Designing a nanobody against polypeptide deformylase

How can a binder grip a surface where charged side chains, small nonpolar patches and strand backbone lie side by side? Each calls for different chemistry, and pairing with any polar group means displacing water. A nanobody (VHH) faces this problem on polypeptide deformylase.

Target sequence: MQRTIVTDTSFLSRPSDPADPADPLDAAIAQDLKETLAAHREECVGMAANMIGEPKRVIAFVDEGLGSAITVMFNPQITAADGEYDACEGCLSLHGERHTPRFRRIEVDYTTRKGRARHATFTDWTAQIIQHEIDHCNGVLI

Starting nanobody: QVQLQESGGGLVQAGGSLRLSCAASGSISDNDRMGWYRQAPGKQREFVAISIAGQEIYAGSVKGRFTISRDNAKNTVYLQMNSLEPEDTAVYYCNVYRGGEHYWGQGTQVTVSA

Folding the sequences together gives this model.
């Protein structure tokens, strides 16, 4: 189900809780997040679940490496990074743009919607998107 | 505005360990990005480790050997450096990223002899 985008910065500043793809409620959150991102595809390339009102560590993003399919990650955690640069980013939940350091290459641990543990490397734009959405999971207003 | 002071650098033999400390002026929250960078002679400054919101991220070259930690009550970030190699020789800088700005310490020298 497509969800309303949250703009309450008090809510968005709270760290999100771990999520479990085997939990039907968390699986439904992941599906809603995927559908909400798809509905905003023209202006948005990634979302965290708190942007749809669910303080759970679930992100969705447009994955250019997979033909622009939407990838969902549970409990994503960056474990290594290289190639720092300054980025300027916006968010549907916030007004304006903000500068933040990002890494050109990241290694990420995460769980898939099917419950599989994964470790993968992402680079460039996809890496920037993932870092942005993990910041949202951590309550960082970006 | 944040003022940063590093300590704990020195000379150590390869395979050894050092612990760096960085004290920050004023309150530091979990959402402030605190980290360590280093610069060897003739090279550009490079990322070593950051701590933000309970997460720790490392450069690939130090992952598994270095550990970043922080004590927000003391406004301090630490870097435990184990299994040091001569290639780790550099000036190590403490960094805080807050409000779109980087704040830097003056650096502390780490020298690893063969």
């Amino acid at each position: 189900m497509q969800r309303t985008i949250v703009t309450d910065t008090s809510f968005l500043s709270r760290p999100s809780d771990p999520a479990d793809p085997a939990d039907p409620l968390d699986a439904a959150i992941a599906q809603d997040l995927k559908e909400t991102l798809a509905a905003h595809r023209e202006e948005c390339v990634g979302m965290a679940a708190n942007m749809i009102g669910e303080p759970k560590r679930v992100i969705a993003f447009v994955d250019e490496g997979l033909g622009s399919a939407i990838t969902v990650m549970f409990n994503p955690q960056i474990t290594a990074a290289d190639g720092e640069y300054d980025a300027c980013e916006g968010c549907l939940s916030l007004h304006g743009e903000r500068h933040t350091p990002r890494f050109r290459r990241i290694e990420v641990d995460y769980t898939t919607r099917k419950g599989r543990a994964r470790h993968a490397t992402f680079t460039d734009w996809t890496a920037q998107i993932i870092q942005h959405e993990i910041d949202h999971c951590n309550g960082v207003l970006i | 505005q944040v003022q940063l002071q590093e300590s704990g650098g020195g000379l150590v033999q390869a395979g050894g360990s050092l612990r760096l400390s960085c004290a920050a002026s004023g309150s530091i929250s979990d959402n402030d990005r605190m980290g360590w960078y280093r610069q060897a002679p003739g090279k550009q400054r490079e990322f070593v480790a950051i701590s933000i919101a309970g997460q720790e991220i490392y450069a690939g070259s130090v992952k598994g050997r270095f550990t970043i930690s922080r004590d927000n009550a003391k406004n301090t970030v630490y870097l435990q450096m184990n299994s040091l190699e001569p290639e780790d020789t550099a000036v190590y800088y403490c960094n805080v990223y807050r409000g779109g700005e980087h704040y830097w310490g003056q650096g502390t020298q780490v020298t690893v002899s063969a």

Every structure here, and every gain, loss or tie, is computed rather than measured. Residues are numbered sequentially along each chain, without an antibody numbering scheme. All swaps are in the binder, and each candidate is built on and compared with the best design so far, the incumbent.

1. In CDR2, I52 grazes the target's V140 and I57 rests against its I78. With I52F and I57E, would the modelled complex be more or less stable? Prediction: far less stable. No reliable binding pose emerges. Placing a charge beside nonpolar I78 may be costly, but the effects of the two swaps cannot be separated.

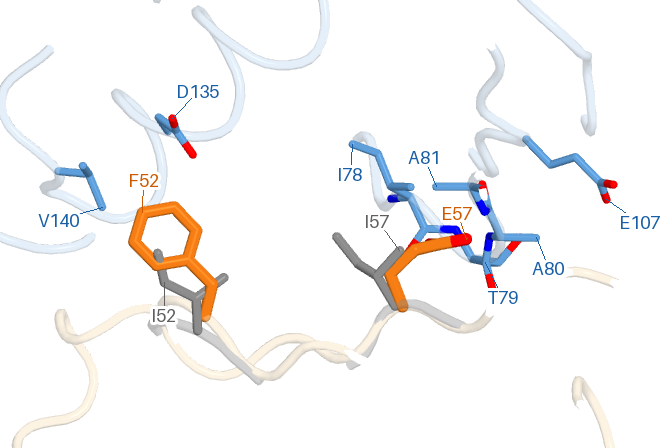
I52F and I57E are overlaid on the earlier pose near target I78 and V140, with old side chains gray, new ones orange and target residues blue. Only one of the repeated predictions is pictured each time, with dashes for its possible hydrogen bonds; a bond that most other predictions lack is treated as absent in the text.

2. I50, in CDR2, lies against the target's F103. Is the I50R candidate predicted to bind worse than the incumbent? Prediction: yes, worse. The arginine keeps the F103 contact and forms a salt bridge with target E84, so the contacts alone do not explain the loss. A longer side chain may fit poorly here.

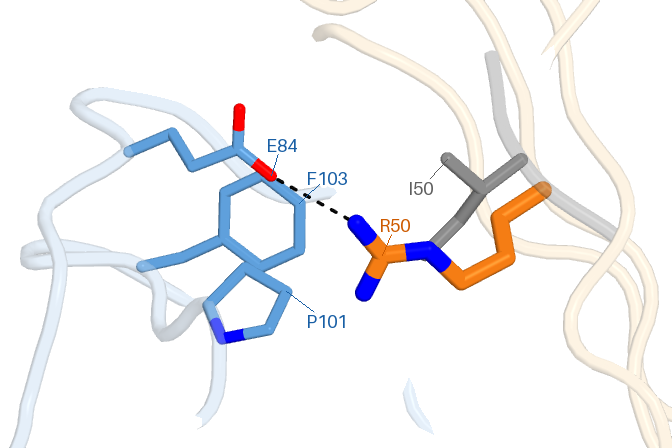
I50R is shown with target E84, P101 and F103.

3. In CDR3, Y97 hydrogen-bonds to the backbone of target H99 and leans on T100 and P101, while H102 only brushes target P101. Would Y97W with H102R make predicted binding worse or better? Prediction: better. W97 gives up the hydrogen bond but lies across H99, T100 and P101, and the binder's R102 forms a salt bridge with target E84. The broader ring, the charge pairing or both could be responsible. This candidate becomes the incumbent.

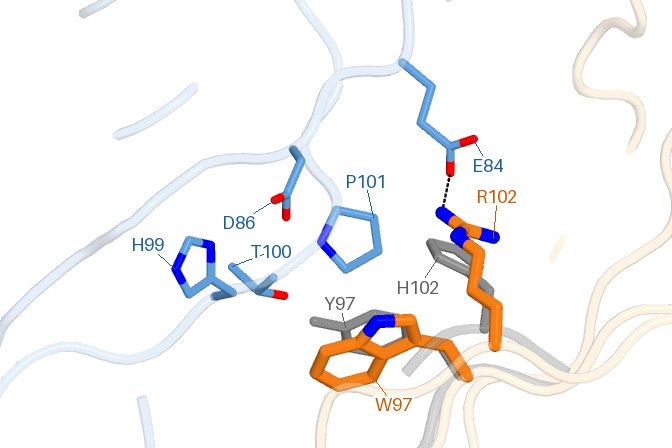
Y97W and H102R are shown with target E84, H99, T100 and P101.

4. The binder's R102 now pairs with target E84. With R102A, does the modelled binder become less sticky toward the target? Prediction: yes, much less sticky. Alanine makes no lasting contact. It has neither the charge nor the reach of arginine, which suggests that the salt bridge matters.

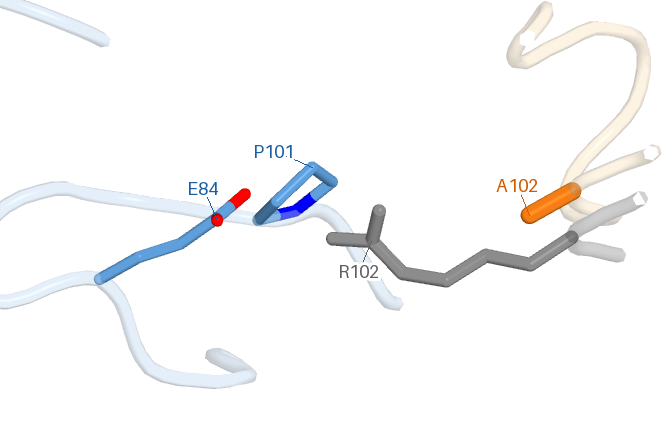
R102A is shown with target E84 and P101.

5. What consequence does R102S, replacing the same partner of target E84, have for predicted binding? Prediction: binding becomes weaker. Serine finds no steady partner, and the binder's W97 loses touch with target H99, although I57 picks up target A80. A small polar group apparently cannot stand in for a long, positive one.

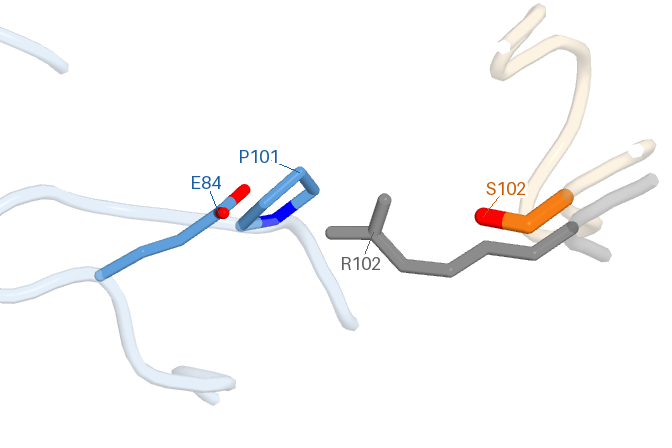
R102S is shown with target E84 and P101.

6. I50Y replaces the isoleucine that touches target F103. Does predicted binding go up, down or stay flat? Prediction: down. Tyrosine still touches F103, but the binder's R33 loses its contacts with target E84 and P101 and sits near the target's like-charged R102. Extra bulk may disturb the neighbors, and arginine's result at position 50 also fits a limit on size.

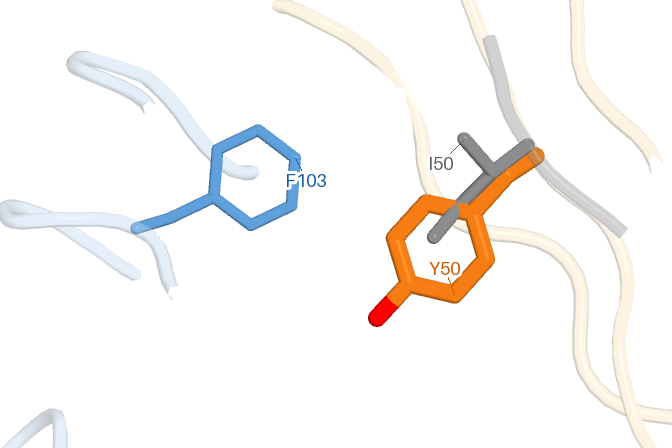
I50Y is shown with target F103.

7. In the incumbent, CDR1 residue R33 forms a salt bridge with target E84 and rests on P101. With R33L, would the modelled complex be more or less stable? Prediction: far less stable. Leucine retains the P101 contact but cannot pair with E84, and a new contact between binder I52 and target V140 does not compensate. Nonpolar packing alone seems insufficient here.

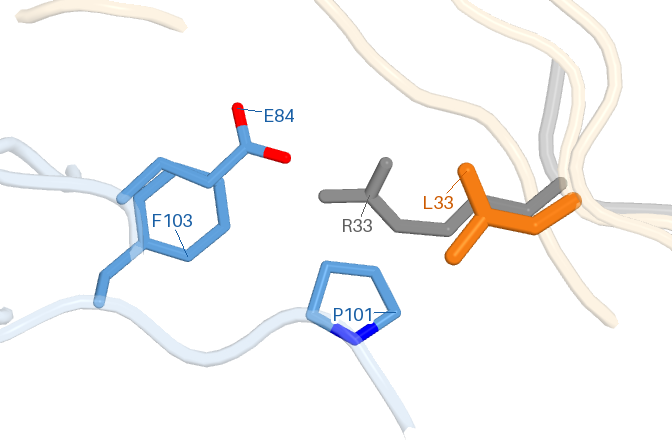
R33L is shown with target E84, P101 and F103.

8. R33K exchanges that arginine, with its contacts to target E84 and P101, for another positive residue. Is this candidate predicted to bind worse than the incumbent? Prediction: yes, worse. Lysine leaves both partners, pairs with target D135 and lies near the target's positive R102. New hydrogen bonds from binder N31 to the backbone of target S13 and G139 do not rescue it. Arginine's flat, branched tip probably matters along with its charge.

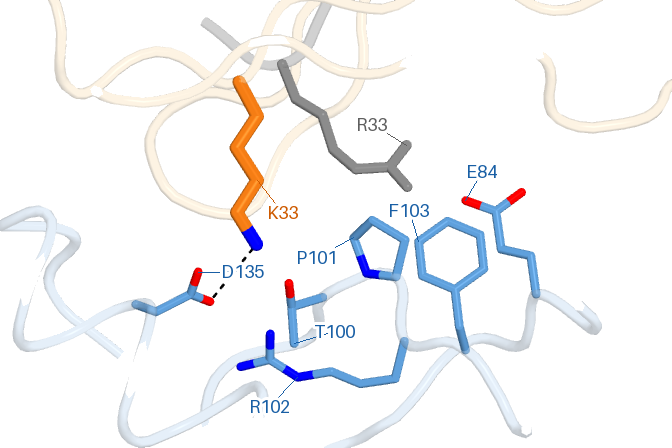
R33K is shown with target E84, P101, R102 and D135.

9. R33M puts a flexible, uncharged chain in place of the arginine touching target E84 and P101. Would it make predicted binding worse or better? Prediction: much worse. Like leucine, methionine keeps P101 and loses the salt bridge. The two uncharged replacements suffer larger losses than lysine, suggesting that positive charge accounts for part of arginine's value.

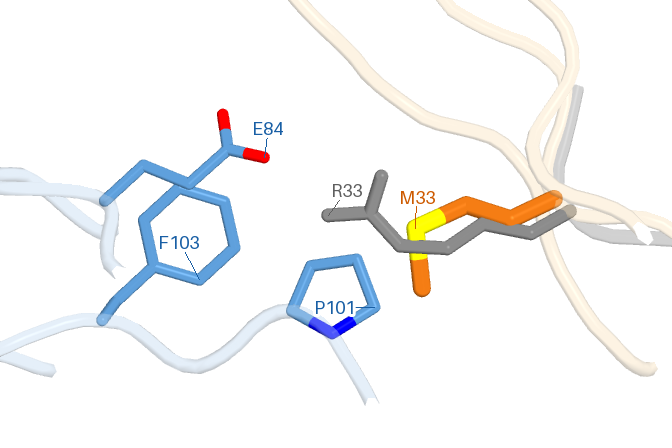
R33M is shown with target E84, P101 and F103.

10. A59, at the end of CDR2, just skims target A81 and D82. With A59Y, does the modelled binder become less sticky? Prediction: yes, less sticky. The ring settles against D82, with no hydrogen bond evident. Covering an acidic group without replacing its bonds to water may cost more than the packing returns.

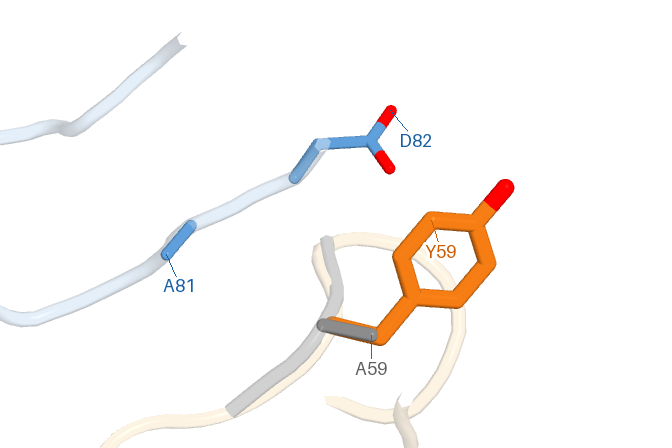
A59Y is shown with target A81 and D82.

11. D30, in CDR1, has no consistent contact with the target. What consequence does D30Y have for predicted binding? Prediction: binding becomes stronger. Tyrosine rests on target P15 and hydrogen-bonds to the backbone of N138. Its length seems to bring an idle position within reach, and aromatic rings generally pack well on proline. D30Y joins the incumbent.

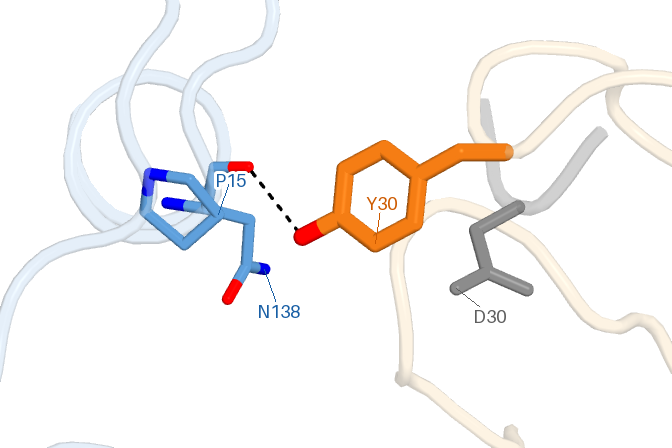
D30Y is shown with target P15 and N138.

12. In this incumbent, I52 of CDR2 has no steady partner on the target. With I52Y, does predicted binding go up, down or stay flat? Prediction: up. Tyrosine lies against D135, in a target helix, and hydrogen-bonds to it. The binder's R33 gains hydrogen bonds to target T100 and the P101 backbone, though it nears target R102, and I50 leaves target F103. A ring tipped with a hydroxyl plausibly suits D135 because it can both cover the acid and bond to it. I52Y is carried forward.

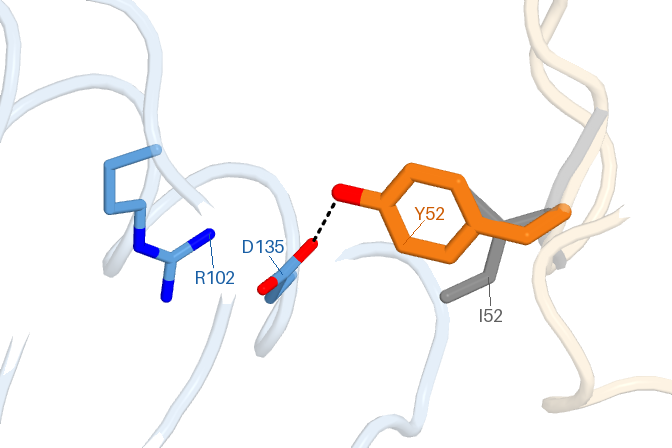
I52Y is shown with target R102 and D135.

13. I57 still rests against target I78. With I57W, would the modelled complex be more or less stable? Prediction: far less stable. Tryptophan spreads over target I78, T79, A80 and F103, and other binder residues gain contacts too, which leaves the loss unexplained. The large ring may strain the fit along this target strand.

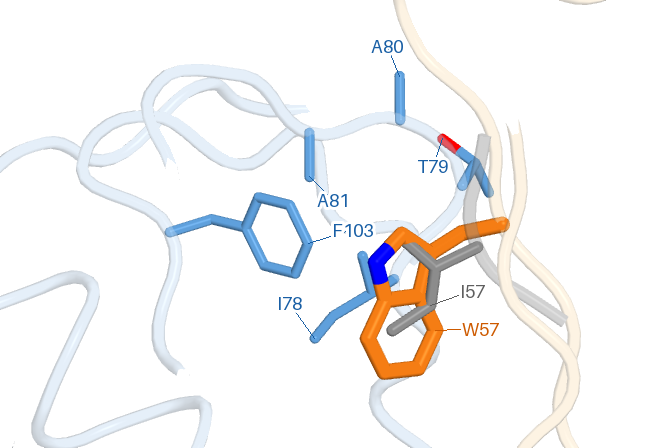
I57W is shown with target I78, T79, A80 and F103.

14. Y30 hydrogen-bonds to the backbone of target N138, while Y52 bonds to and covers target D135. Is a candidate with Y30L and Y52L predicted to bind worse than the incumbent? Prediction: yes, far worse. L30 holds no steady contact, L52 touches target V140 instead of D135, and the binder's R33 loses its hydrogen bonds to target T100 and P101. Missing rings and hydroxyls are the likely cause, though each swap's share is unknown.

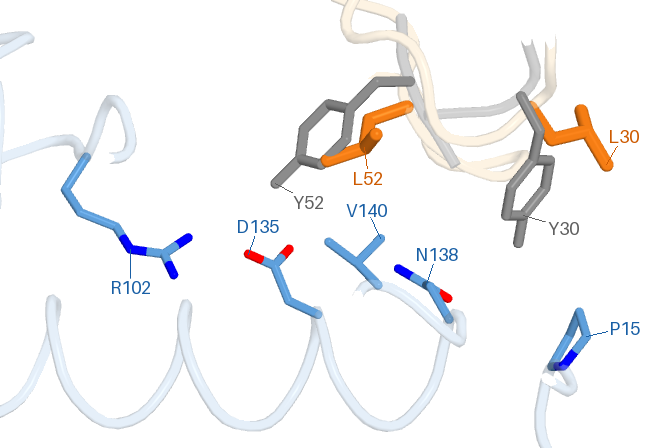
Y30L and Y52L are shown with target P15, D135, N138 and V140.

15. Y58, in CDR2, makes a backbone-to-backbone hydrogen bond with target A81. Would Y58Q make predicted binding worse or better? Prediction: neither; it is about the same. Glutamine preserves the bond, and binder I57 adds contacts with target A80 and A81. The tolerance probably arises because this bond needs no particular side chain. The incumbent keeps Y58.

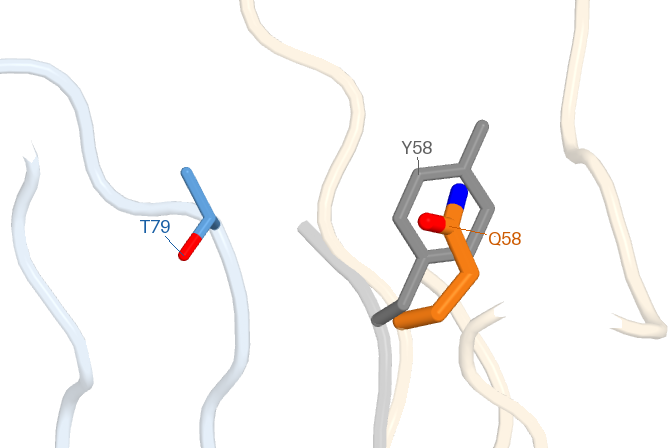
Y58Q is shown with target T79.

The best design overall is candidate 12, carrying D30Y, I52Y, Y97W and H102R. It is predicted to bind far better than the starting nanobody, and its interface is modelled with confidence.

Final nanobody: QVQLQESGGGLVQAGGSLRLSCAASGSISYNDRMGWYRQAPGKQREFVAISYAGQEIYAGSVKGRFTISRDNAKNTVYLQMNSLEPEDTAVYYCNVWRGGERYWGQGTQVTVSA

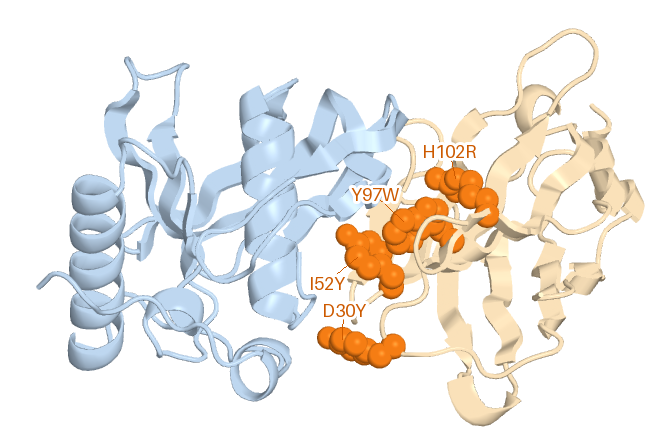
The final complex shows the target in pale blue and the binder in pale orange, with side chains that differ from the start as orange spheres.

What does this target want from a binder? The predictions favor arginine at binder position 102, pairing with target E84, and at 33, where it ends up bonding to target T100 and the P101 backbone. They favor tyrosines at 30 and 52, reaching the target's N138 backbone and D135. Tryptophan at 97 covers target H99 to P101, though its separate contribution is untested.

The binder's framework also takes part, through residues that are never varied: Y37 bonds to target E84, F47 rests on F103, and K63 engages T79 and E107. Binder position 58 contributes its backbone and tolerates glutamine.

The predictions favor keeping isoleucine at binder positions 50 and 57 and alanine at 59. They argue against adding bulk at those positions, replacing either key arginine, or trading both tyrosines at 30 and 52 for leucine. Added contacts or a new salt bridge do not by themselves make a better modelled complex.